Student: The target's only phenylalanine sits on a strand, near a leucine-rich helix. What is this protein, and what is the binder?

Tutor: It is a FeoA domain from Bacillota, and the binder is a nanobody of 121 residues.

Target: MNVAQAKVGVSYIVNKINLTGALERRLEMLGMTSGVKLEVLNKKNHGAVILKVRGTRFAVGREIAEAIEIGGNKDE

Starting nanobody: EVQLVESGGGLVQPGGSLRLSCAASGSNFSSVGAAWYRQAPGKGRELVAGIDFDDDISYADSVKGRFTISRDNAKNTLYLQMNSLRPEDTAVYYCAFSDINIIDRDDMEYWGQGTLVTVSS

Backbone model:
């Protein structure tokens, strides 16, 4: 599943990021790498998703959210 | 690679109007934040108008009521309609956007090369 499909208020584990180049590197600098915990804080109109990774809160658009593959979490 | 191309600048008389456009090219992805900035000769770059990922719009006090920002998310195109132009609006105008918006910061990732707007008689 991906971040665009994720439930608000639930934490997941990052499996894979299907982006390349500058976008991938920017997400990595914010701490988003495989195996890292990702919290879904909110979803907005037009498909933006508010995430928390390693204490940093940031918004990504729908296309970026669809590219972030995540694993299930028992805490849901 | 994402590139931003501004257009619509030029010389206009006080009280006139211009419409600026900014088209993104290279990659086609959703923008989280988009804005117009300007830099007058000898001054720092300042925010003119911005749209966030929630479509909330903000304007500098100096342009409220005269400028209108809009965007077409399907085309990754940002517009600035400038009415009732004044000599103090003379500046190089830059479009900017970011596909990742850090909540506690207003950093823009991509910048255009700029388009000159001169308001003079």
């Amino acid at each position: 599943m991906n971040v665009a499909q994720a439930k608000v208020g639930v934490s997941y584990i990052v499996n894979k990021i299907n982006l390349t180049g500058a976008l991938e590197r920017r997400l990595e600098m914010l701490g988003m790498t495989s195996g890292v915990k990702l919290e879904v804080l909110n979803k907005k109109n037009h498909g933006a998703v508010i995430l928390k990774v390693r204490g940093t809160r940031f918004a990504v658009g729908r296309e970026i959210a669809e590219a972030i593959e995540i694993g299930g979490n028992k805490d849901e | 690679e994402v590139q931003l191309v501004e257009s619509g600048g030029g010389l206009v008389q006080p009280g006139g109007s211009l419409r600026l456009s900014c088209a993104a090219s290279g990659s086609n992805f959703s923008s989280v934040g988009a804005a117009w900035y300007r830099q007058a000769p000898g001054k720092g770059r300042e925010l003119v108008a911005g749209i966030d990922f929630d479509d909330d719009i903000s304007y500098a006090d100096s342009v409220k009521g005269r400028f209108t920002i809009s965007r077409d998310n399907a085309k990754n195109t940002l517009y600035l309609q400038m009415n009732s132009l004044r000599p103090e609006d003379t500046a190089v105008y830059y479009c900017a956007f970011s596909d990742i918006n850090i909540i506690d910061r207003d950093d823009m990732e991509y910048w255009g090369q700029g388009t000159l707007v001169t308001v003079s008689s």

Numbering runs sequentially along each chain rather than following an antibody scheme. All structures and binding effects here are model predictions, not experimental findings. Each design is compared with the parent sequence, meaning the best one so far, and mutations are always in the binder.

Student: The starting nanobody has no reliable placement on the target, so Tyr110 in CDR3 has no known partner. Does Y110M give better affinity?

Tutor: No, predicted affinity is poorer. The binder's position remains uncertain, so contacts cannot explain why. Tyr110 stays.

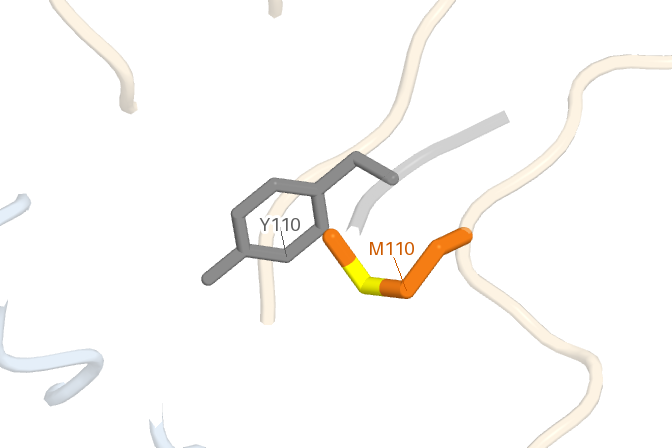
Y110M, with the old binder laid onto the new pose, the old side chain gray and the new one orange; target residues would be blue, but none is close enough to draw. Only one of the repeated predictions is pictured each time, with dashes for its possible hydrogen bonds; the description keeps to bonds found in a majority of the models.

Student: Asp99, also in CDR3, is likewise unplaced. Does the D99R variant hold on more tightly?

Tutor: Seemingly yes, in the model. The binder now settles into a defined position, with Arg99 against the target's helical Leu23. Trading a short acid for a long, positive side chain may suit this hydrophobic spot near the target's Glu63. D99R enters the parent sequence.

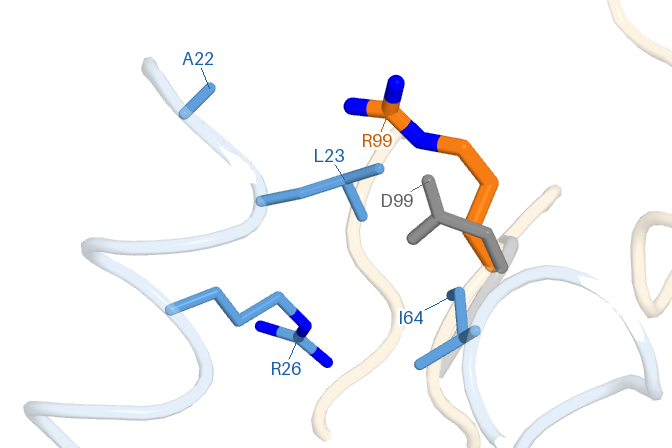
D99R beside the target's Ala22, Leu23, Arg26 and Ile64.

Student: Ser30 in CDR1 grazes the target's Glu63, while Phe53 in CDR2 rests on its Ala48, Ala59, Val60 and Gly61. Is S30Y/F53Y likely to hurt the interaction?

Tutor: No, it is predicted to help. The backbone of Tyr30 hydrogen-bonds to the target's Glu63, and that of Tyr53 to its His46. Tyr53 also lies against the target's Ile50 and Ala59, and Arg99 gains a salt bridge to Glu63. The added polar contacts may steady the binder, but neither mutation can be credited alone. Both are carried forward.

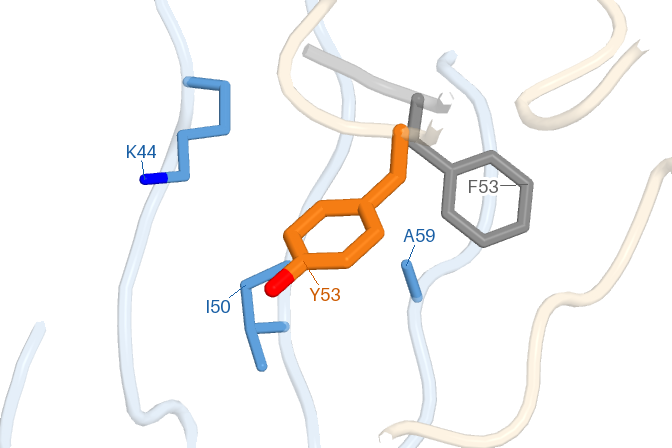
F53Y near the target's Lys44, Ile50 and Ala59, with the old binder laid onto the new pose.

Student: In CDR3, Ile100 nestles among the target's Leu23, Arg26, Leu27, Phe58, Val60 and Ile64, with its backbone bonded to Arg26. Asn101 pairs backbone to backbone with the target's Ala59. True or false: I100N/N101Q would cost some binding.

Tutor: True, much of the predicted binding is lost, and the binder can no longer be placed with confidence. A polar asparagine in that oily pocket is a plausible cause, though the two mutations are not separated here.

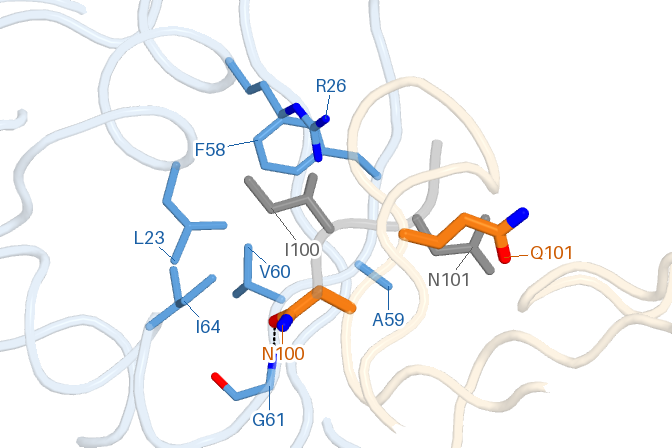
I100N/N101Q with the target's Leu23, Arg26, Phe58, Ala59, Val60, Gly61 and Ile64.

Student: Ile103 in CDR3 touches the target's Arg57 and Phe58, and shares a backbone hydrogen bond with Arg57. Does I103Y improve affinity?

Tutor: No, computed affinity is far poorer, and again no dependable binding position emerges. Isoleucine is branched near the backbone and favors an extended shape, so it may suit pairing with the target's strand better than a bulky ring does.

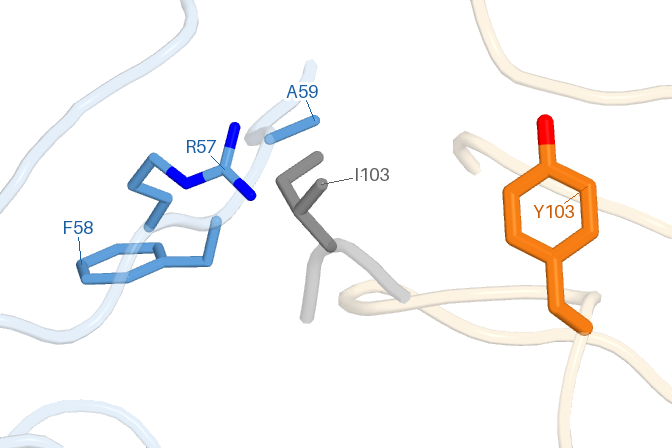
I103Y near the target's Arg57, Phe58 and Ala59, with the variant laid onto the earlier design's pose.

Student: Back to Asn101 and its backbone bond with the target's Ala59. Does the N101G variant grip more tightly?

Tutor: Seemingly not; its modelled grip loosens. Gly101 only brushes Ala59, without the bond. Asp55 gains a salt bridge to the target's Lys44, but Arg99 loses its own to Glu63, and Ile100 leaves the target's Leu23. Glycine can make the same backbone bonds as asparagine, so its flexibility is the likelier problem.

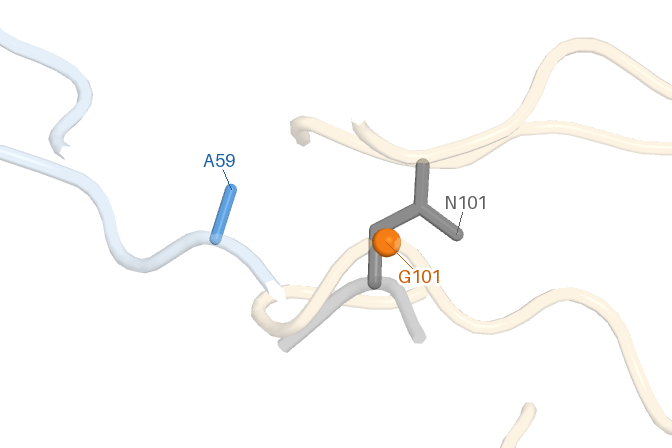
N101G next to the target's Ala59.

Student: Ile102 in CDR3 leans on the target's helical Leu30. Is I102V likely to weaken the interaction?

Tutor: No, the predicted interaction stays about the same. Val102 still reaches Leu30, so a smaller branched hydrophobic residue appears sufficient. With no clear gain, the parent sequence keeps isoleucine.

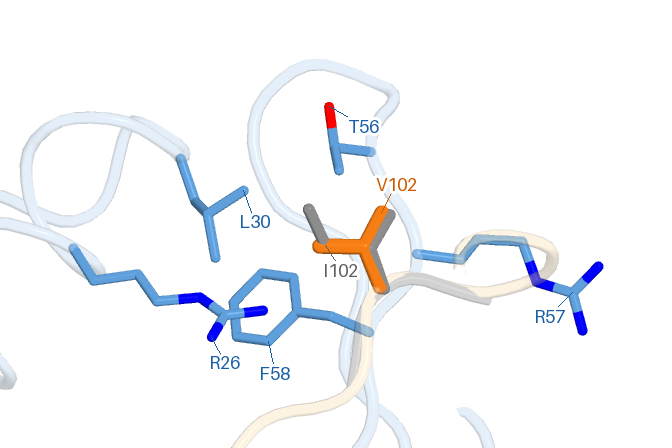
I102V with the target's Arg26, Leu30, Thr56, Arg57 and Phe58.

Student: Asn101 still meets the target through its backbone bond to Ala59. True or false: N101Y would cost some binding.

Tutor: False; it gains predicted binding. Tyr101 keeps that bond, and neighboring Ile102 now also touches the target's Arg26. The ring makes no steady target contact of its own. Tyrosine favors extended backbones more than asparagine or glycine does, so it may help hold the loop in shape. N101Y joins the parent sequence.

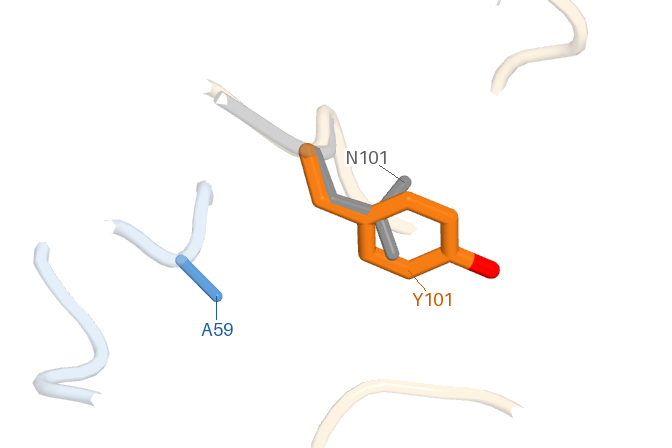
N101Y next to the target's Ala59.

Student: Gly33 in CDR1 has no lasting contact with the target. Does G33L give better affinity?

Tutor: Yes, better predicted affinity, although Leu33 has no lasting contact either. Tyr30 shifts from the target's His46 onto its Leu19, Leu23 and Glu63, while Val32 leaves the target's Val60 and Tyr53 leaves its Ile50. The effect looks indirect: leucine may stiffen or brace CDR1, seating Tyr30 on a hydrophobic patch. G33L is kept.

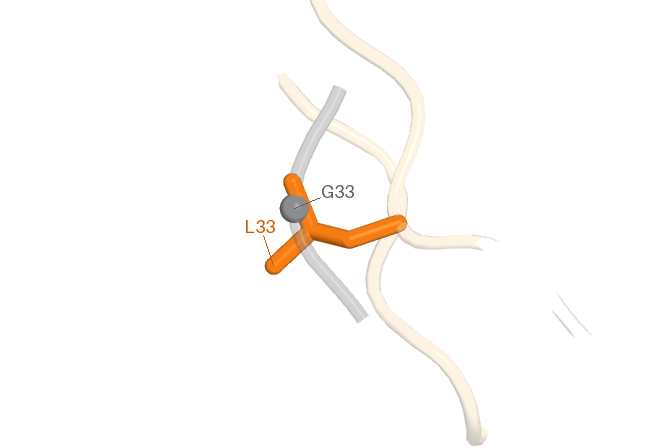
G33L, with no target residue close enough to draw.

Student: Ile102 now sits against the target's Arg26 and Leu30. Does the I102E variant hold on more tightly?

Tutor: Seemingly not; its predicted grip loosens greatly. Glu102 touches the target's Leu30 and Thr56 but forms no salt bridge with Arg26. Elsewhere, Tyr30 leaves the target's Leu19, and hydrogen bonds from Ser31 to its Glu63 and from Asp54 to its Ala48 are lost. Since valine is tolerated here, the likely penalty is an unpaired charge against a leucine.

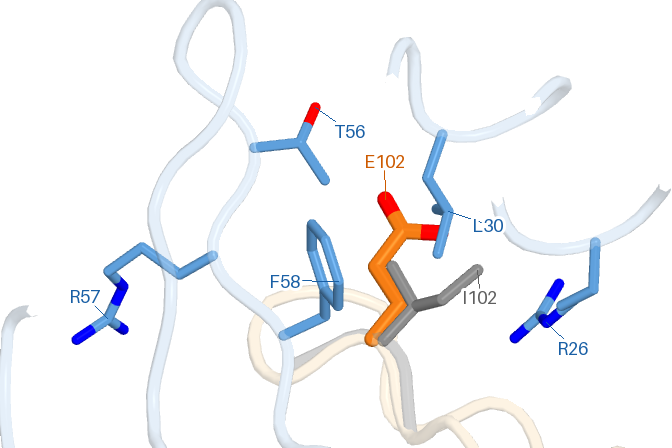
I102E with the target's Arg26, Leu30, Thr56, Arg57 and Phe58.

Student: Ile102 has those same partners, and Ile103 lies on the target's Ile50, Arg57 and Phe58, with its backbone paired to Arg57. Is I102E/I103Y likely to hurt?

Tutor: Yes, it is expected to hurt badly. Glu102 again meets Leu30 and Thr56, while Tyr103 keeps Ile50 and the Arg57 pairing but loses Phe58. Asp54 gains a salt bridge to the target's Lys44, yet Tyr30 comes off its Leu19, Leu23 and Ile64. Each mutation is also unfavorable alone, and they show no sign of rescuing each other.

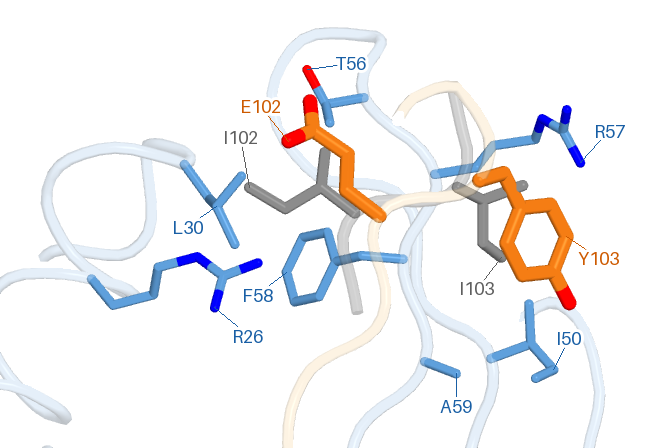
I102E/I103Y with the target's Arg26, Leu30, Ile50, Thr56, Arg57, Phe58 and Ala59.

Student: Phe29 in CDR1 rests against the target's Glu63. True or false: F29G would cost some binding.

Tutor: True, a large loss is predicted. The backbone of Gly29 hydrogen-bonds to Glu63, but Tyr30 slips from the target's Leu19, Leu23 and Glu63 back to its His46. That roughly reverses the shift seen with G33L, suggesting that the phenylalanine also supports the shape of CDR1.

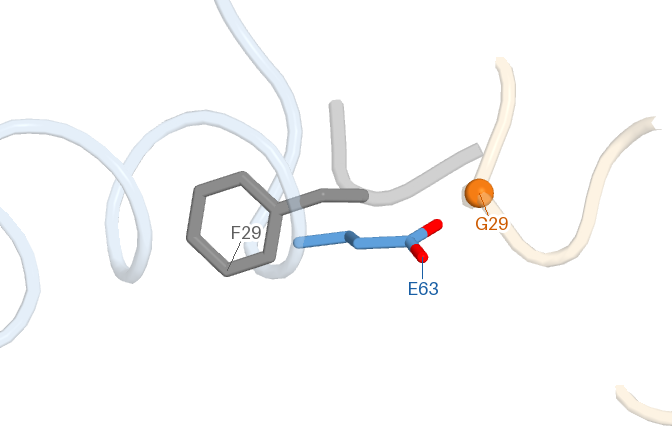
F29G near the target's Glu63, with the old binder laid onto the new pose.

Student: With Phe29 on the target's Glu63, and Ile103 on its Ile50, Arg57 and Phe58, does F29G/I103Y give better affinity?

Tutor: No, far poorer computed affinity. Gly29 has no steady partner, Ser31 loses its hydrogen bonds to Glu63, and Tyr30 leaves the target's Leu19. Tyr103 keeps the isoleucine's contacts and adds the target's Ala59, so its local contacts do not explain the drop. A disturbed CDR1 could, though either mutation may contribute.

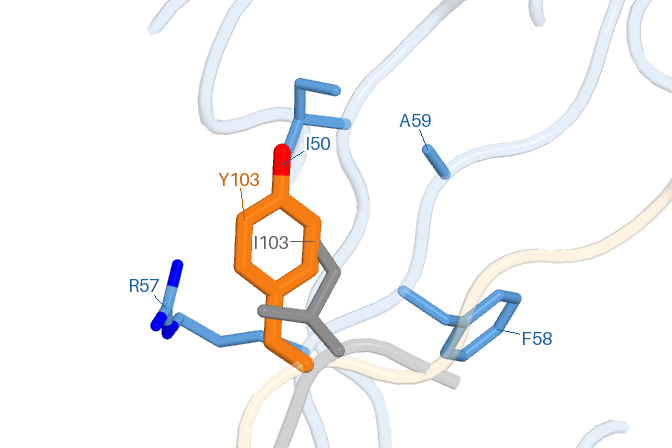
I103Y with the target's Ile50, Arg57, Phe58 and Ala59.

Student: Ile100 still fills the pocket formed by the target's Leu23, Arg26, Leu27, Phe58, Val60 and Ile64. Does the I100V variant hold on more tightly?

Tutor: Seemingly not; its modelled grip stays similar. Val100 no longer reaches Leu23 or Ile64, but keeps the rest, including the backbone bond to Arg26. Hydrophobic character may matter more here than filling every corner. The parent sequence retains Ile100.

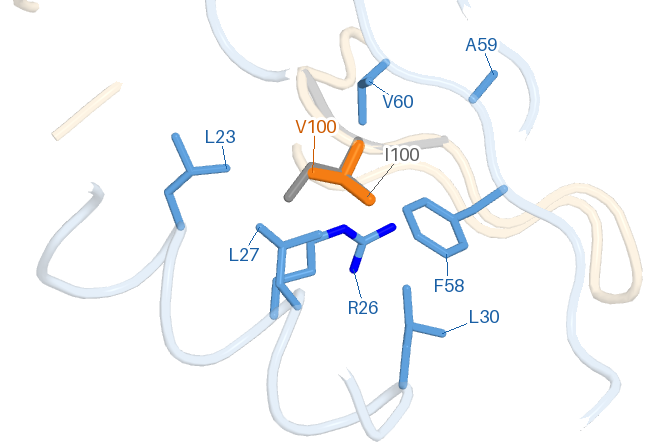
I100V with the target's Leu23, Arg26, Leu27, Leu30, Phe58, Ala59 and Val60.

Student: Arg99 lies against the target's Leu23. Is R99D, restoring the starting residue, likely to hurt?

Tutor: Yes, the predicted harm is large. Asp99 still touches Leu23, and Glu109 gains a salt bridge to the target's Arg26, but Tyr30 loses the target's Leu19, Leu23 and Ile64. Aspartate brings its charge close to that hydrophobic surface, whereas arginine can offer a carbon stem and hold its charge farther away. That would fit both directions of this swap.

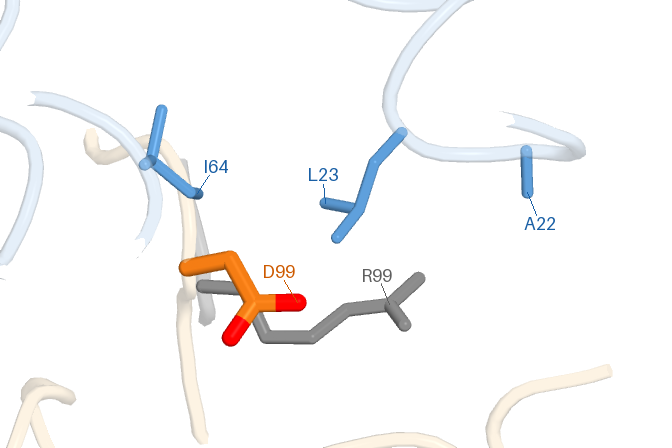
R99D beside the target's Ala22, Leu23 and Ile64.

Student: Asp104 in CDR3 sits against the target's Arg57, forming a salt bridge with it and a hydrogen bond to its backbone. True or false: D104G would cost some binding.

Tutor: True, predicted binding falls sharply. Gly104 makes no stable contact, and Tyr30 again comes off the target's Leu19, Leu23 and Ile64. The aspartate probably fastens this end of the loop to the strand, so here a negative charge appears to have a suitable partner.

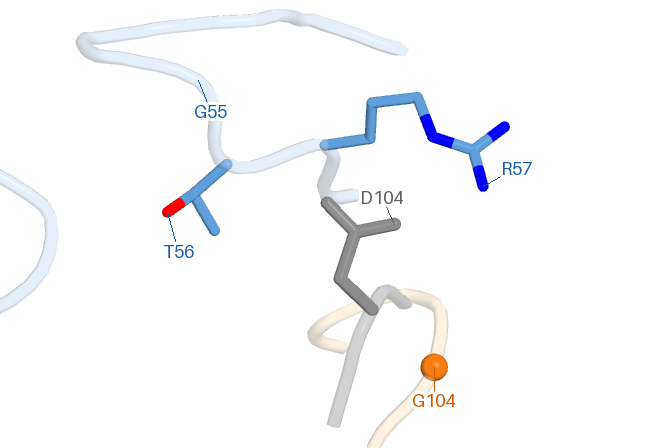
D104G near the target's Gly55, Thr56 and Arg57.

Student: Phe29 contacts the target's Glu63, and Ile102 its Arg26 and Leu30. Does F29G/I102E improve affinity?

Tutor: No, expected affinity is far poorer, as with each mutation alone. Gly29 only skims Glu63, and Glu102 lies on the target's Leu30 and Thr56. Val32 picks up the target's Ala59 and Val60, but Tyr30 loses its hold on Leu19, Leu23 and Glu63. The new contacts apparently cannot offset disturbing both loops.

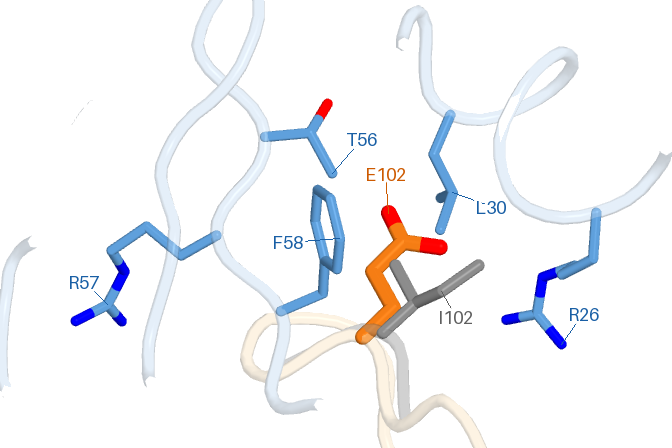
I102E with the target's Arg26, Leu30, Thr56, Arg57 and Phe58.

Student: Which design comes out best overall?

Tutor: The one carrying S30Y/G33L/F53Y/D99R/N101Y. It is predicted to bind far better than the start, although confidence in its interface is only moderate.

Final nanobody: EVQLVESGGGLVQPGGSLRLSCAASGSNFYSVLAAWYRQAPGKGRELVAGIDYDDDISYADSVKGRFTISRDNAKNTLYLQMNSLRPEDTAVYYCAFSRIYIIDRDDMEYWGQGTLVTVSS

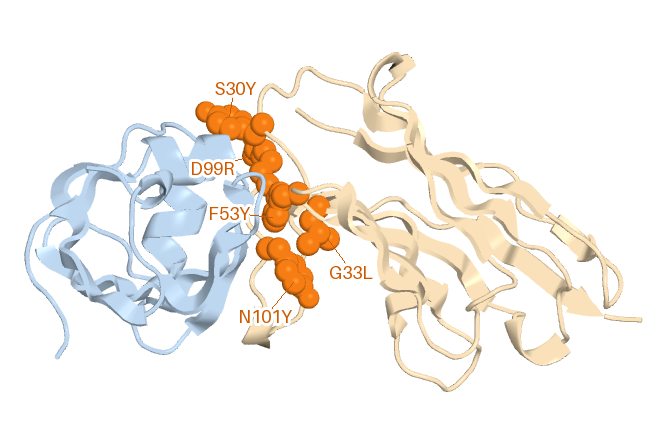
The final complex, with the target pale blue, the binder pale orange and side chains that differ from the start as orange spheres.

Student: What does this target want from a binder?

Tutor: The predictions favor a CDR3 that runs along the target's strand, pairing backbones with Arg57 and Ala59, while placing hydrophobic side chains against Phe58 and the helix bearing Leu23, Leu27 and Leu30. In the binder, that means isoleucine or valine at 100 and 102, tyrosine at 101 and isoleucine at 103, flanked by Arg99 and by Asp104 for the target's Arg57.

They also favor a well-supported CDR1, with Phe29 and Leu33 apparently helping Tyr30 lie on the target's Leu19 and Leu23, and Ser31 bonding to its Glu63. In CDR2, Tyr53 covers the target's Ala48 and Ala59 to Gly61, while Asp52 and Asp56 pair with its Lys44, though those acids are never varied.

The predictions disfavor glycine at binder positions 29, 101 and 104, aspartate at 99, glutamate at 102, tyrosine at 103 and, less certainly, a polar side chain in the pocket at 100.